# Nanobody variants against a BrnT family toxin

The target is a bacterial BrnT family toxin: MPDVNHILNEILFEWDSRKATTNLRKHGVRLELACEVFFDPFLYVVDEHEYVADELREKVIGLTRDWQLIFVVYVMREDRIRLVSAREATAAERMLYENQ

The starting nanobody, numbered sequentially rather than by an antibody scheme, is: EVQLVESGGGLVQPGGSLRLSCAASGFFFMIYRMSWVRQAPGKGLEWVATISGLSGFTYYVDSVKGRFTISRDNAKKSLYLQMNSLRAEDTAVYYCARLNRYPRFLEDLSNFDHRGQGTLVTVSS

Backbone model:
């Protein structure tokens, strides 16, 4: 199946299953874990926008439930959040998050 | 093209209630922290309340705790402030505001990147 649907706290997330496999191999981060970031009350929205194939990609930095700081790229769909990629935040990104 | 439009203000007696609304457009409302701020006649802006995006955590200035409730409806892109037990000191223009990021010190009002036109609340006998 190319797309995965995942519900967390009544919010629908989705992603391409092949990209999730690549993301886990490349970054060591499961996209299910990345969903948790959106519920961080201190979620940091990166003020940098990118259009890819006419979709606006947004970027956030936030903590998972087990206190990992994750950088997430996503696209907002009408009734769901489509995850594109996720990785651990860099040191510079952690400074942005902590000094916000 | 971020837009925030406040409504629901009016004249009310002390002890009364009002519900303010804010219609948001032009951004991914559901992930942004949103705040109410107010400006009393002849005074500077004062932070009133903040609600986080999807997590729904709420924060209030001490003077309104227990009387005001901030809430949001992410599907409708709307922010609300239920104001109960209103006092003369609550008289102000109330603004809906988007934070560009969450400041470590909530009272730092320079962190708001957009706000609406305001809605006037007058509490008078």
């Amino acid at each position: 199946m190319p797309d995965v649907n995942h519900i967390l706290n009544e919010i629908l997330f989705e992603w391409d299953s092949r990209k999730a496999t690549t993301n886990l191999r490349k970054h060591g981060v499961r996209l299910e874990l990345a969903c948790e970031v959106f519920f961080d009350p201190f979620l940091y929205v990166v003020d940098e926008h990118e259009y890819v194939a006419d979709e606006l990609r947004e970027k956030v930095i936030g903590l998972t439930r087990d206190w990992q700081l994750i950088f997430v790229v996503y696209v907002m769909r009408e009734d769901r959040i489509r995850l594109v990629s996720a990785r651990e935040a860099t040191a510079a990104e952690r400074m942005l998050y902590e000094n916000q | 093209e971020v837009q925030l439009v406040e409504s629901g203000g009016g004249l009310v007696q002390p002890g009364g209630s009002l519900r303010l609304s804010c219609a948001a457009s032009g951004f991914f409302f559901m992930i942004y922290r949103m705040s109410w701020v107010r400006q009393a006649p002849g005074k500077g802006l004062e932070w009133v309340a903040t609600i986080s995006g999807l997590s729904g955590f709420t924060y209030y200035v001490d003077s309104v705790k227990g009387r005001f409730t901030i809430s949001r409806d992410n599907a409708k892109k709307s922010l609300y402030l239920q104001m109960n037990s209103l006092r003369a000191e609550d008289t102000a223009v109330y603004y809906c505001a988007r934070l560009n990021r969450y400041p470590r010190f909530l009272e730092d009002l320079s962190n708001f990147d957009h706000r609406g036109q305001g809605t006037l609340v007058t509490v008078s006998s």

All structures and binding outcomes here are computed estimates, and none has been measured.

## Round 1: R101->N

Binder R101, in CDR3, rests against target Y44 and Q100. The mutation leaves predicted affinity about unchanged, and the starting design remains the template. The variant cannot be placed reliably on the target, so its contacts are unknown.

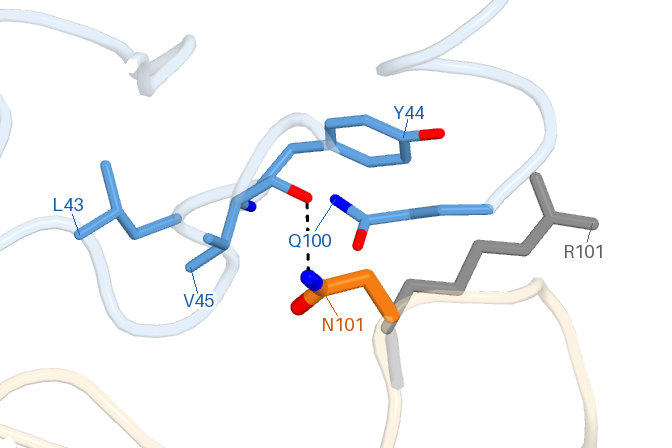
R101->N, with the old side chain in gray, the new one in orange, and target Y44, V45 and Q100 in blue. Only one of the repeated predictions is pictured each time, with dashes for its possible hydrogen bonds; the description keeps to bonds found in a majority of the models.

## Round 2: S55->W

Binder S55, in CDR2, touches target F39. For predicted binding, the mutation is harmful. No dependable pose emerges, but tryptophan may be too bulky beside this target loop.

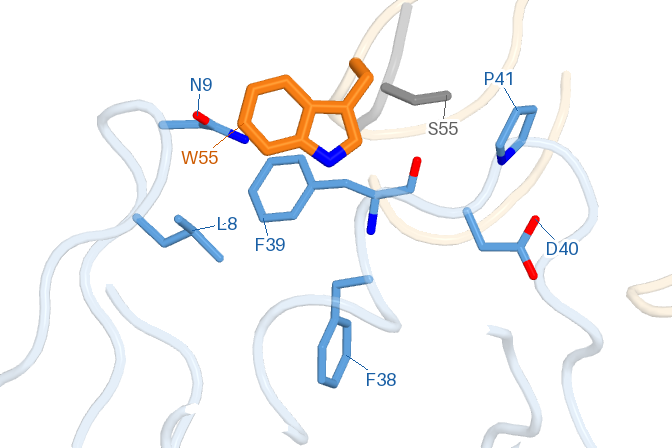
S55->W overlaid on the template pose, near target F38, F39 and P41.

## Round 3: F28->I + Y32->F + S55->F

In CDR1, F28 lies against target E58, Y74 and M76, and Y32 against target V45. Binder S55 meets target F39. Predicted binding after these mutations is weaker. The pose is uncertain, and no single mutation can be blamed.

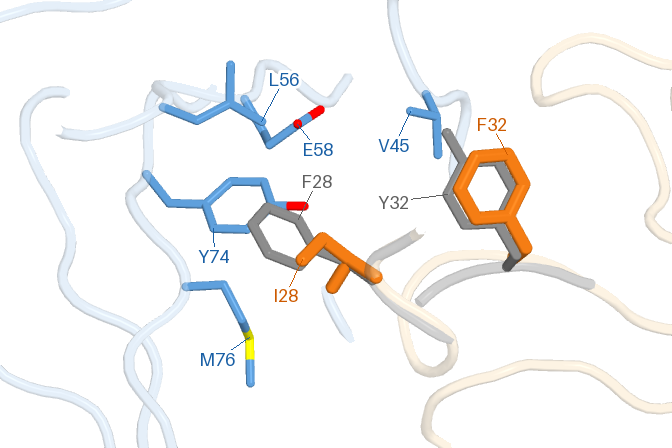
F28->I + Y32->F overlaid on the template pose, near target V45, E58 and M76.

## Round 4: R33->W

Binder R33, in CDR1, hydrogen-bonds to target Q100 and the backbone of target P41 and L43. The mutation lowers predicted affinity. The contacts are unresolved, though a rigid indole may fit poorly against this stretch of backbone.

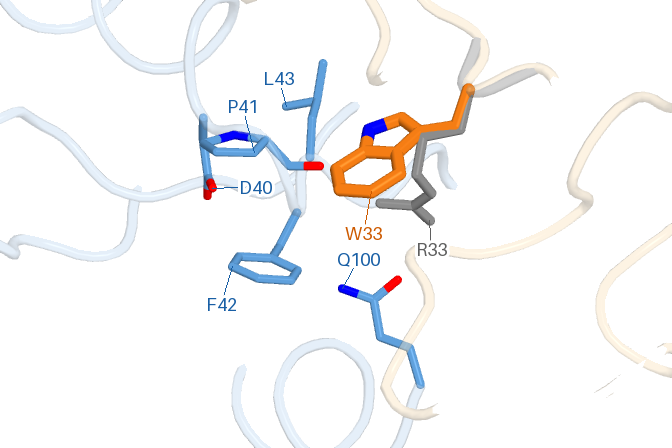
R33->W overlaid on the template pose, near target P41, L43 and Q100.

## Round 5: M30->H + F57->L + R104->Y

Binder M30 touches target M76, and binder F57 touches target P41. In CDR3, R104 hydrogen-bonds to the backbone of target E98 and Q100. The combination is detrimental to modelled binding. Without a reliable pose, the cause stays open.

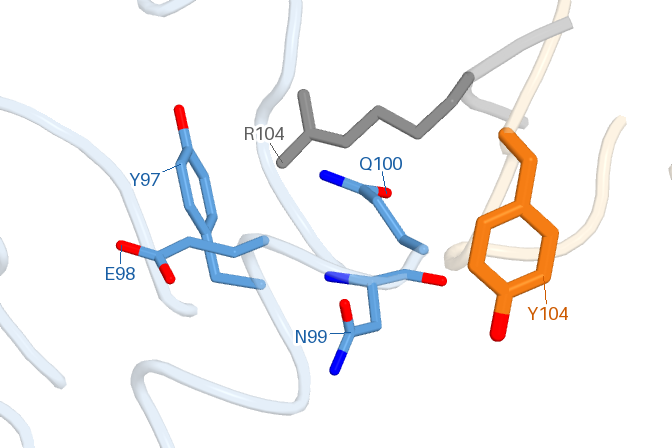
R104->Y overlaid on the template pose, near target E98 and Q100.

## Round 6: S55->R + Y102->R

Binder S55 contacts target F39, while Y102 in CDR3 contacts target F42 and Q100. Binding is expected to be weaker after this pair. The variant has no trustworthy placement, but added charge beside the target's phenylalanines may be unfavorable.

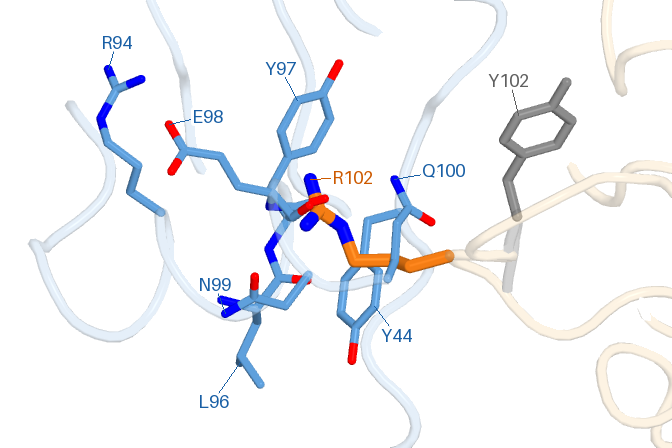
Y102->R overlaid on the template pose, near target Y44, E98 and Q100.

## Round 7: F57->G

Binder F57, in CDR2, leans on target P41. The mutation reduces predicted affinity, so the starting design is still the template. The pose is unsettled, but glycine presumably leaves the nonpolar proline ring uncovered.

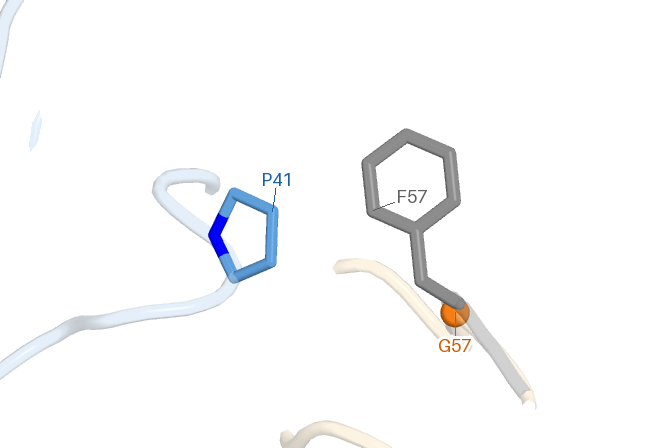
F57->G overlaid on the template pose, beside target P41.

## Round 8: Y59->F

Binder Y59, in CDR2, only grazes target P41 and F42. For predicted binding, the mutation is highly beneficial, and the variant becomes the template.

F59 now sits against target F42, suggesting that this nonpolar spot prefers a ring without a hydroxyl. Elsewhere, binder I31 reaches target F38 and binder Y32 bonds to target E58, while binder R33 loses its bond to target P41. Binder R104 bonds to the target Q100 backbone through its side chain instead of its main chain.

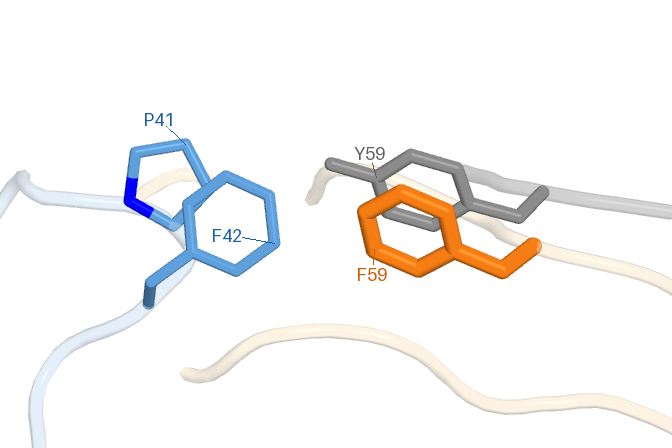
Y59->F beside target P41 and F42.

## Round 9: L54->F + F57->M + Y102->K

Binder L54 occupies a hydrophobic patch of target I11, F38 and F39. Binder F57 and Y102 touch target P41 and F42, respectively. Computed binding after these mutations is far weaker. No pose is dependable, although crowding of the patch or a charge near F42 could contribute.

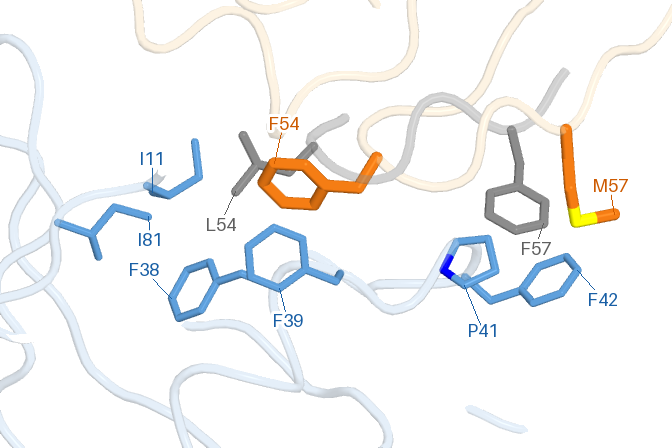
L54->F + F57->M near target I11, F38, F39 and P41.

## Round 10: F57->V + F59->M

Binder F57 and F59 cover target P41 and F42, respectively. The pair lowers predicted affinity. V57 still reaches P41, but M59 has no stable contact, and hydrogen bonds to target E58 and L43 disappear. Losing the ring against F42 is a plausible cause, though it is not tested alone.

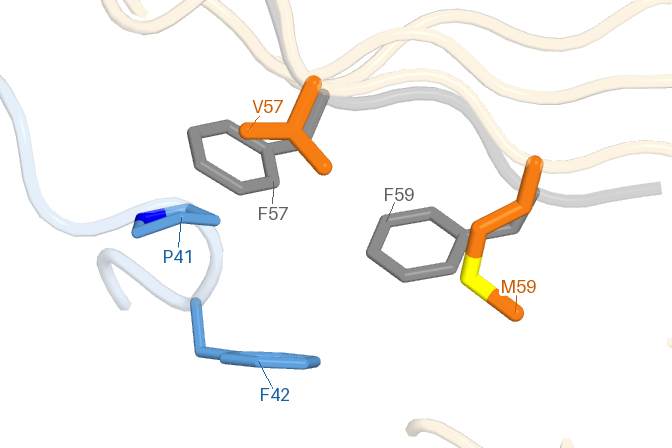
F57->V + F59->M beside target P41 and F42.

## Round 11: Y32->V + F57->L

Binder Y32 touches target V45 and bonds to target E58, and binder F57 covers target P41. The pair is very harmful to predicted binding. L57 keeps its contact, whereas V32 disengages and contacts with target F39 and Q100 are lost elsewhere. Valine may be too short to replace the tyrosine.

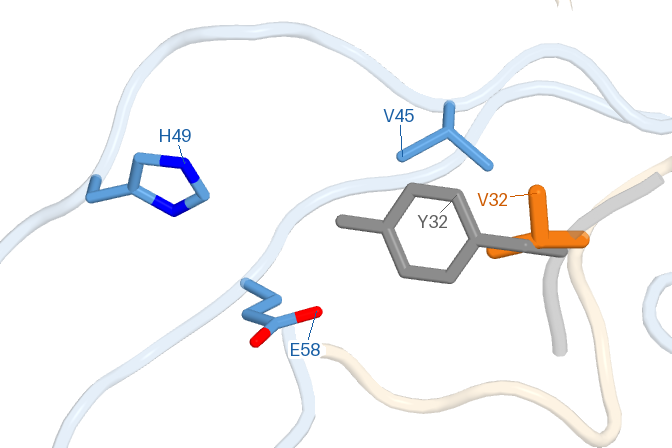
Y32->V near target V45, H49 and E58.

## Round 12: N100->K

Binder N100, in CDR3, makes only glancing contact with target Y44, V45 and D47. Predicted binding after the mutation is weaker. K100 gains a salt bridge to D47 and a backbone bond with V45, but binder Y32, R33 and R104 lose bonds to target E58, L43 and Q100, respectively. These losses apparently outweigh the local gain.

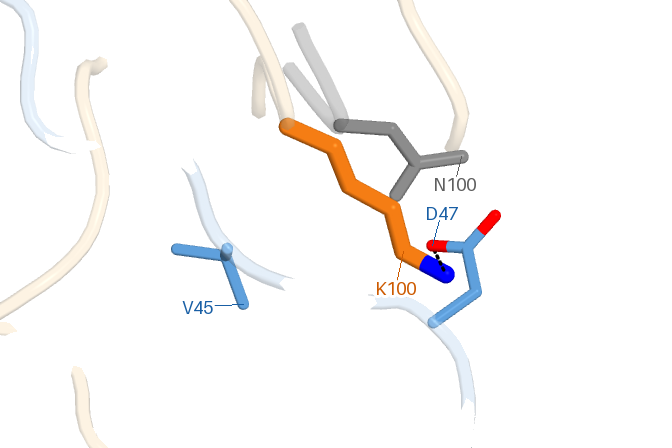
N100->K beside target V45 and D47.

## Round 13: F28->S + Y102->G

Binder F28 lies on target E58, Y74 and M76, and binder Y102 on target F42. The pair raises predicted affinity and enters the template.

S28 hydrogen-bonds to E58 and still touches M76, which binder I31 now also meets. The G102 backbone bonds to target Q100, while binder Y32 loses its bond to E58 and binder R101 and R104 lose contacts with Q100. A hydroxyl may suit the glutamate, and glycine may relax CDR3, but this round does not separate the effects.

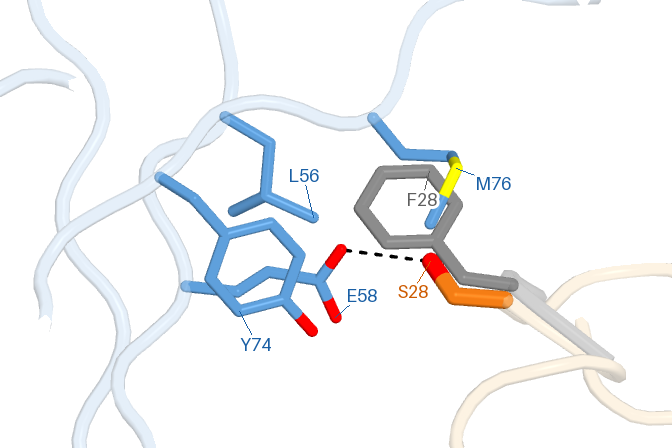
F28->S near target E58, Y74 and M76.

## Round 14: R33->P + F57->V + F105->R

Binder R33 touches target F42 and bonds to target L43 and Q100. Binder F57 covers target P41, and F105 in CDR3 has no stable partner. For predicted binding, the set is roughly inconsequential, and the template stays.

P33 disengages, V57 retains P41, and R105 brushes target N99 and Q100. New contacts from binder S55 to P41 and binder N100 to target D47 may offset the loss of R33.

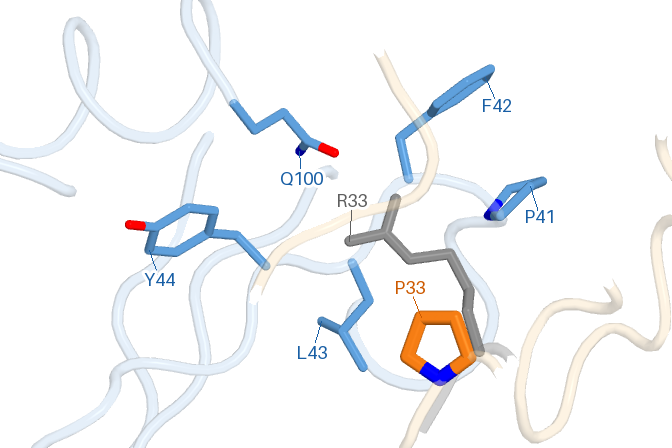
R33->P near target F42, L43 and Q100.

## Round 15: R33->A + R101->N + D113->E

Binder R33 engages target F42, L43 and Q100. In CDR3, R101 now only skims Q100, and D113 has no lasting contact. Predicted binding after these mutations is stronger, and all are carried forward.

N101 lies against target Y44, pairs with the backbone of target V45 and hydrogen-bonds to target D47. Neither A33 nor E113 holds a contact, but binder R104 gains target F42 and Y97. The short amide seems well suited to this exposed backbone. Since R101->N is neutral in round 1, any benefit probably depends on the other mutations now present.

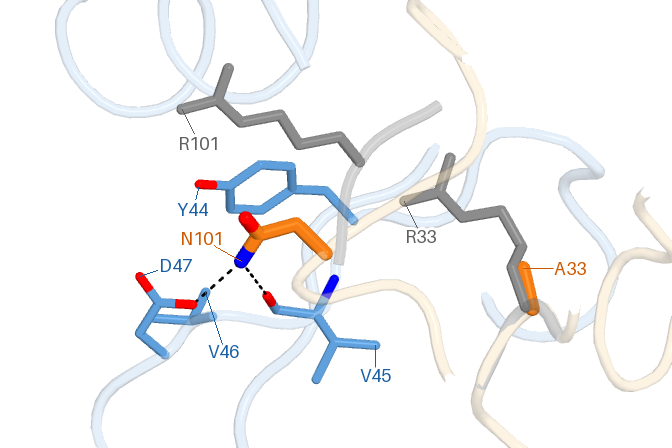
R101->N + R33->A near target Y44, V45 and D47, with the old binder overlaid on the new pose.

## Round 16: S28->T + L54->D + F105->L

Binder S28 contacts target E58 and M76, binder L54 contacts target I11 and F39, and binder F105 now rests on target N99 and Q100. The set sharply lowers predicted affinity. The pose is unreliable, but a carboxylate in the hydrophobic patch is a likely contributor.

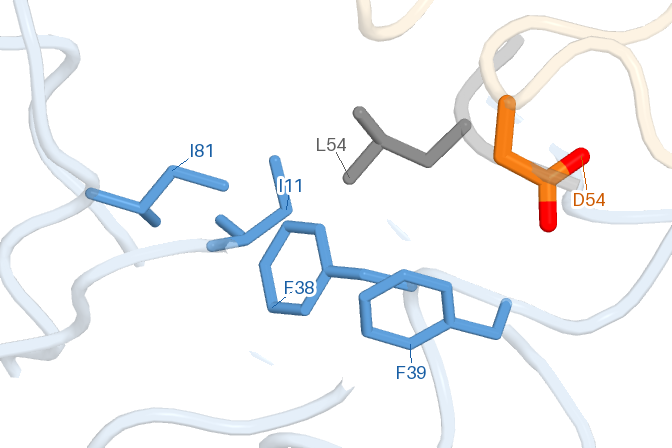
L54->D overlaid on the template pose, near target I11, F38 and F39.

## Round 17: G102->Y

Binder G102 scarcely contacts target L43 and Q100. For modelled binding, restoring tyrosine is very harmful. Y102 engages target F42 and Q100, yet binder N101 loses its hydrogen bonds to target V45 and D47. Glycine therefore appears to permit the loop shape that N101 needs.

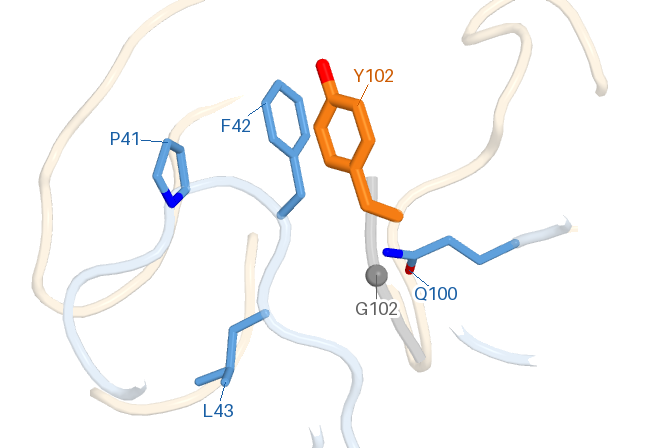
G102->Y near target F42, L43 and Q100.

## Round 18: S52->V + N101->V + R104->K

Binder S52 touches target P41, and binder N101 engages target Y44, V45 and D47. Binder R104 spans target F42, Y97, E98 and Q100. Predicted binding after these mutations is far weaker.

V52 keeps P41, but V101 touches only Q100, K104 bonds only to the E98 backbone, and binder F59 leaves F42. Disruption of the CDR3 hydrogen bonds probably contributes.

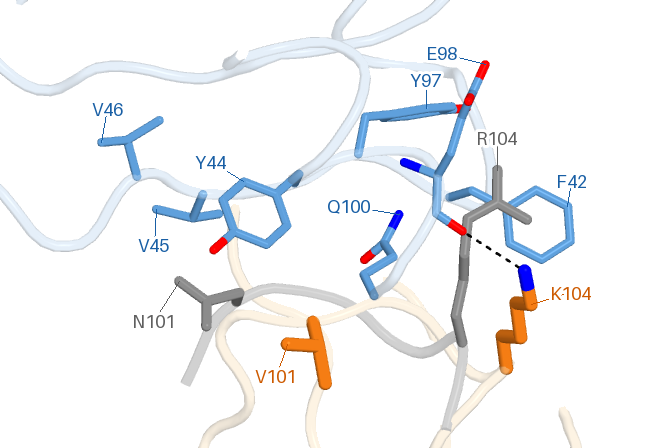
R104->K + N101->V near target F42, V45, E98 and Q100.

## The best-ranked design

The round 15 template ranks highest, with predicted binding far better than that of the start. It carries F28->S + R33->A + Y59->F + R101->N + Y102->G + D113->E.

Its sequence is: EVQLVESGGGLVQPGGSLRLSCAASGFSFMIYAMSWVRQAPGKGLEWVATISGLSGFTFYVDSVKGRFTISRDNAKKSLYLQMNSLRAEDTAVYYCARLNNGPRFLEDLSNFEHRGQGTLVTVSS

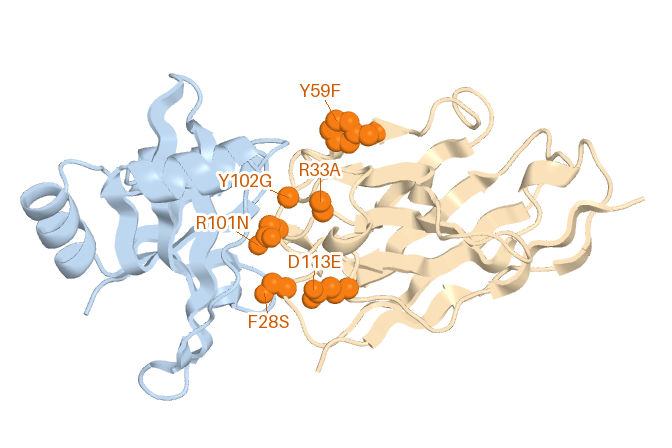
The final complex, with the target in pale blue, the binder in pale orange and the mutated side chains as orange spheres.

## What the target wants from a binder

The predictions favor nonpolar cover from CDR2: leucine at 54 on target I11 and F39, a hydrophobic side chain at 57 on target P41, and phenylalanine rather than tyrosine at 59 on target F42. Small serines at 52 and 55 sit alongside.

In CDR3, they favor asparagine at 101 bonding to target V45 and D47, supported by glycine at 102, with binder R104 and F105 against the target's C-terminus. In CDR1, the favored design has S28 bonding to target E58, M30 and I31 on target M76, and Y32 on target V45.

Single mutations argue against tryptophan at binder 33 or 55, glycine at 57, lysine at 100, and tyrosine at 102 next to N101. Combined mutations suggest, less firmly, avoiding a charge at 54 or a short side chain at 32. An added contact is not favored when it comes at the expense of the surrounding hydrogen-bond network, as in rounds 12 and 17.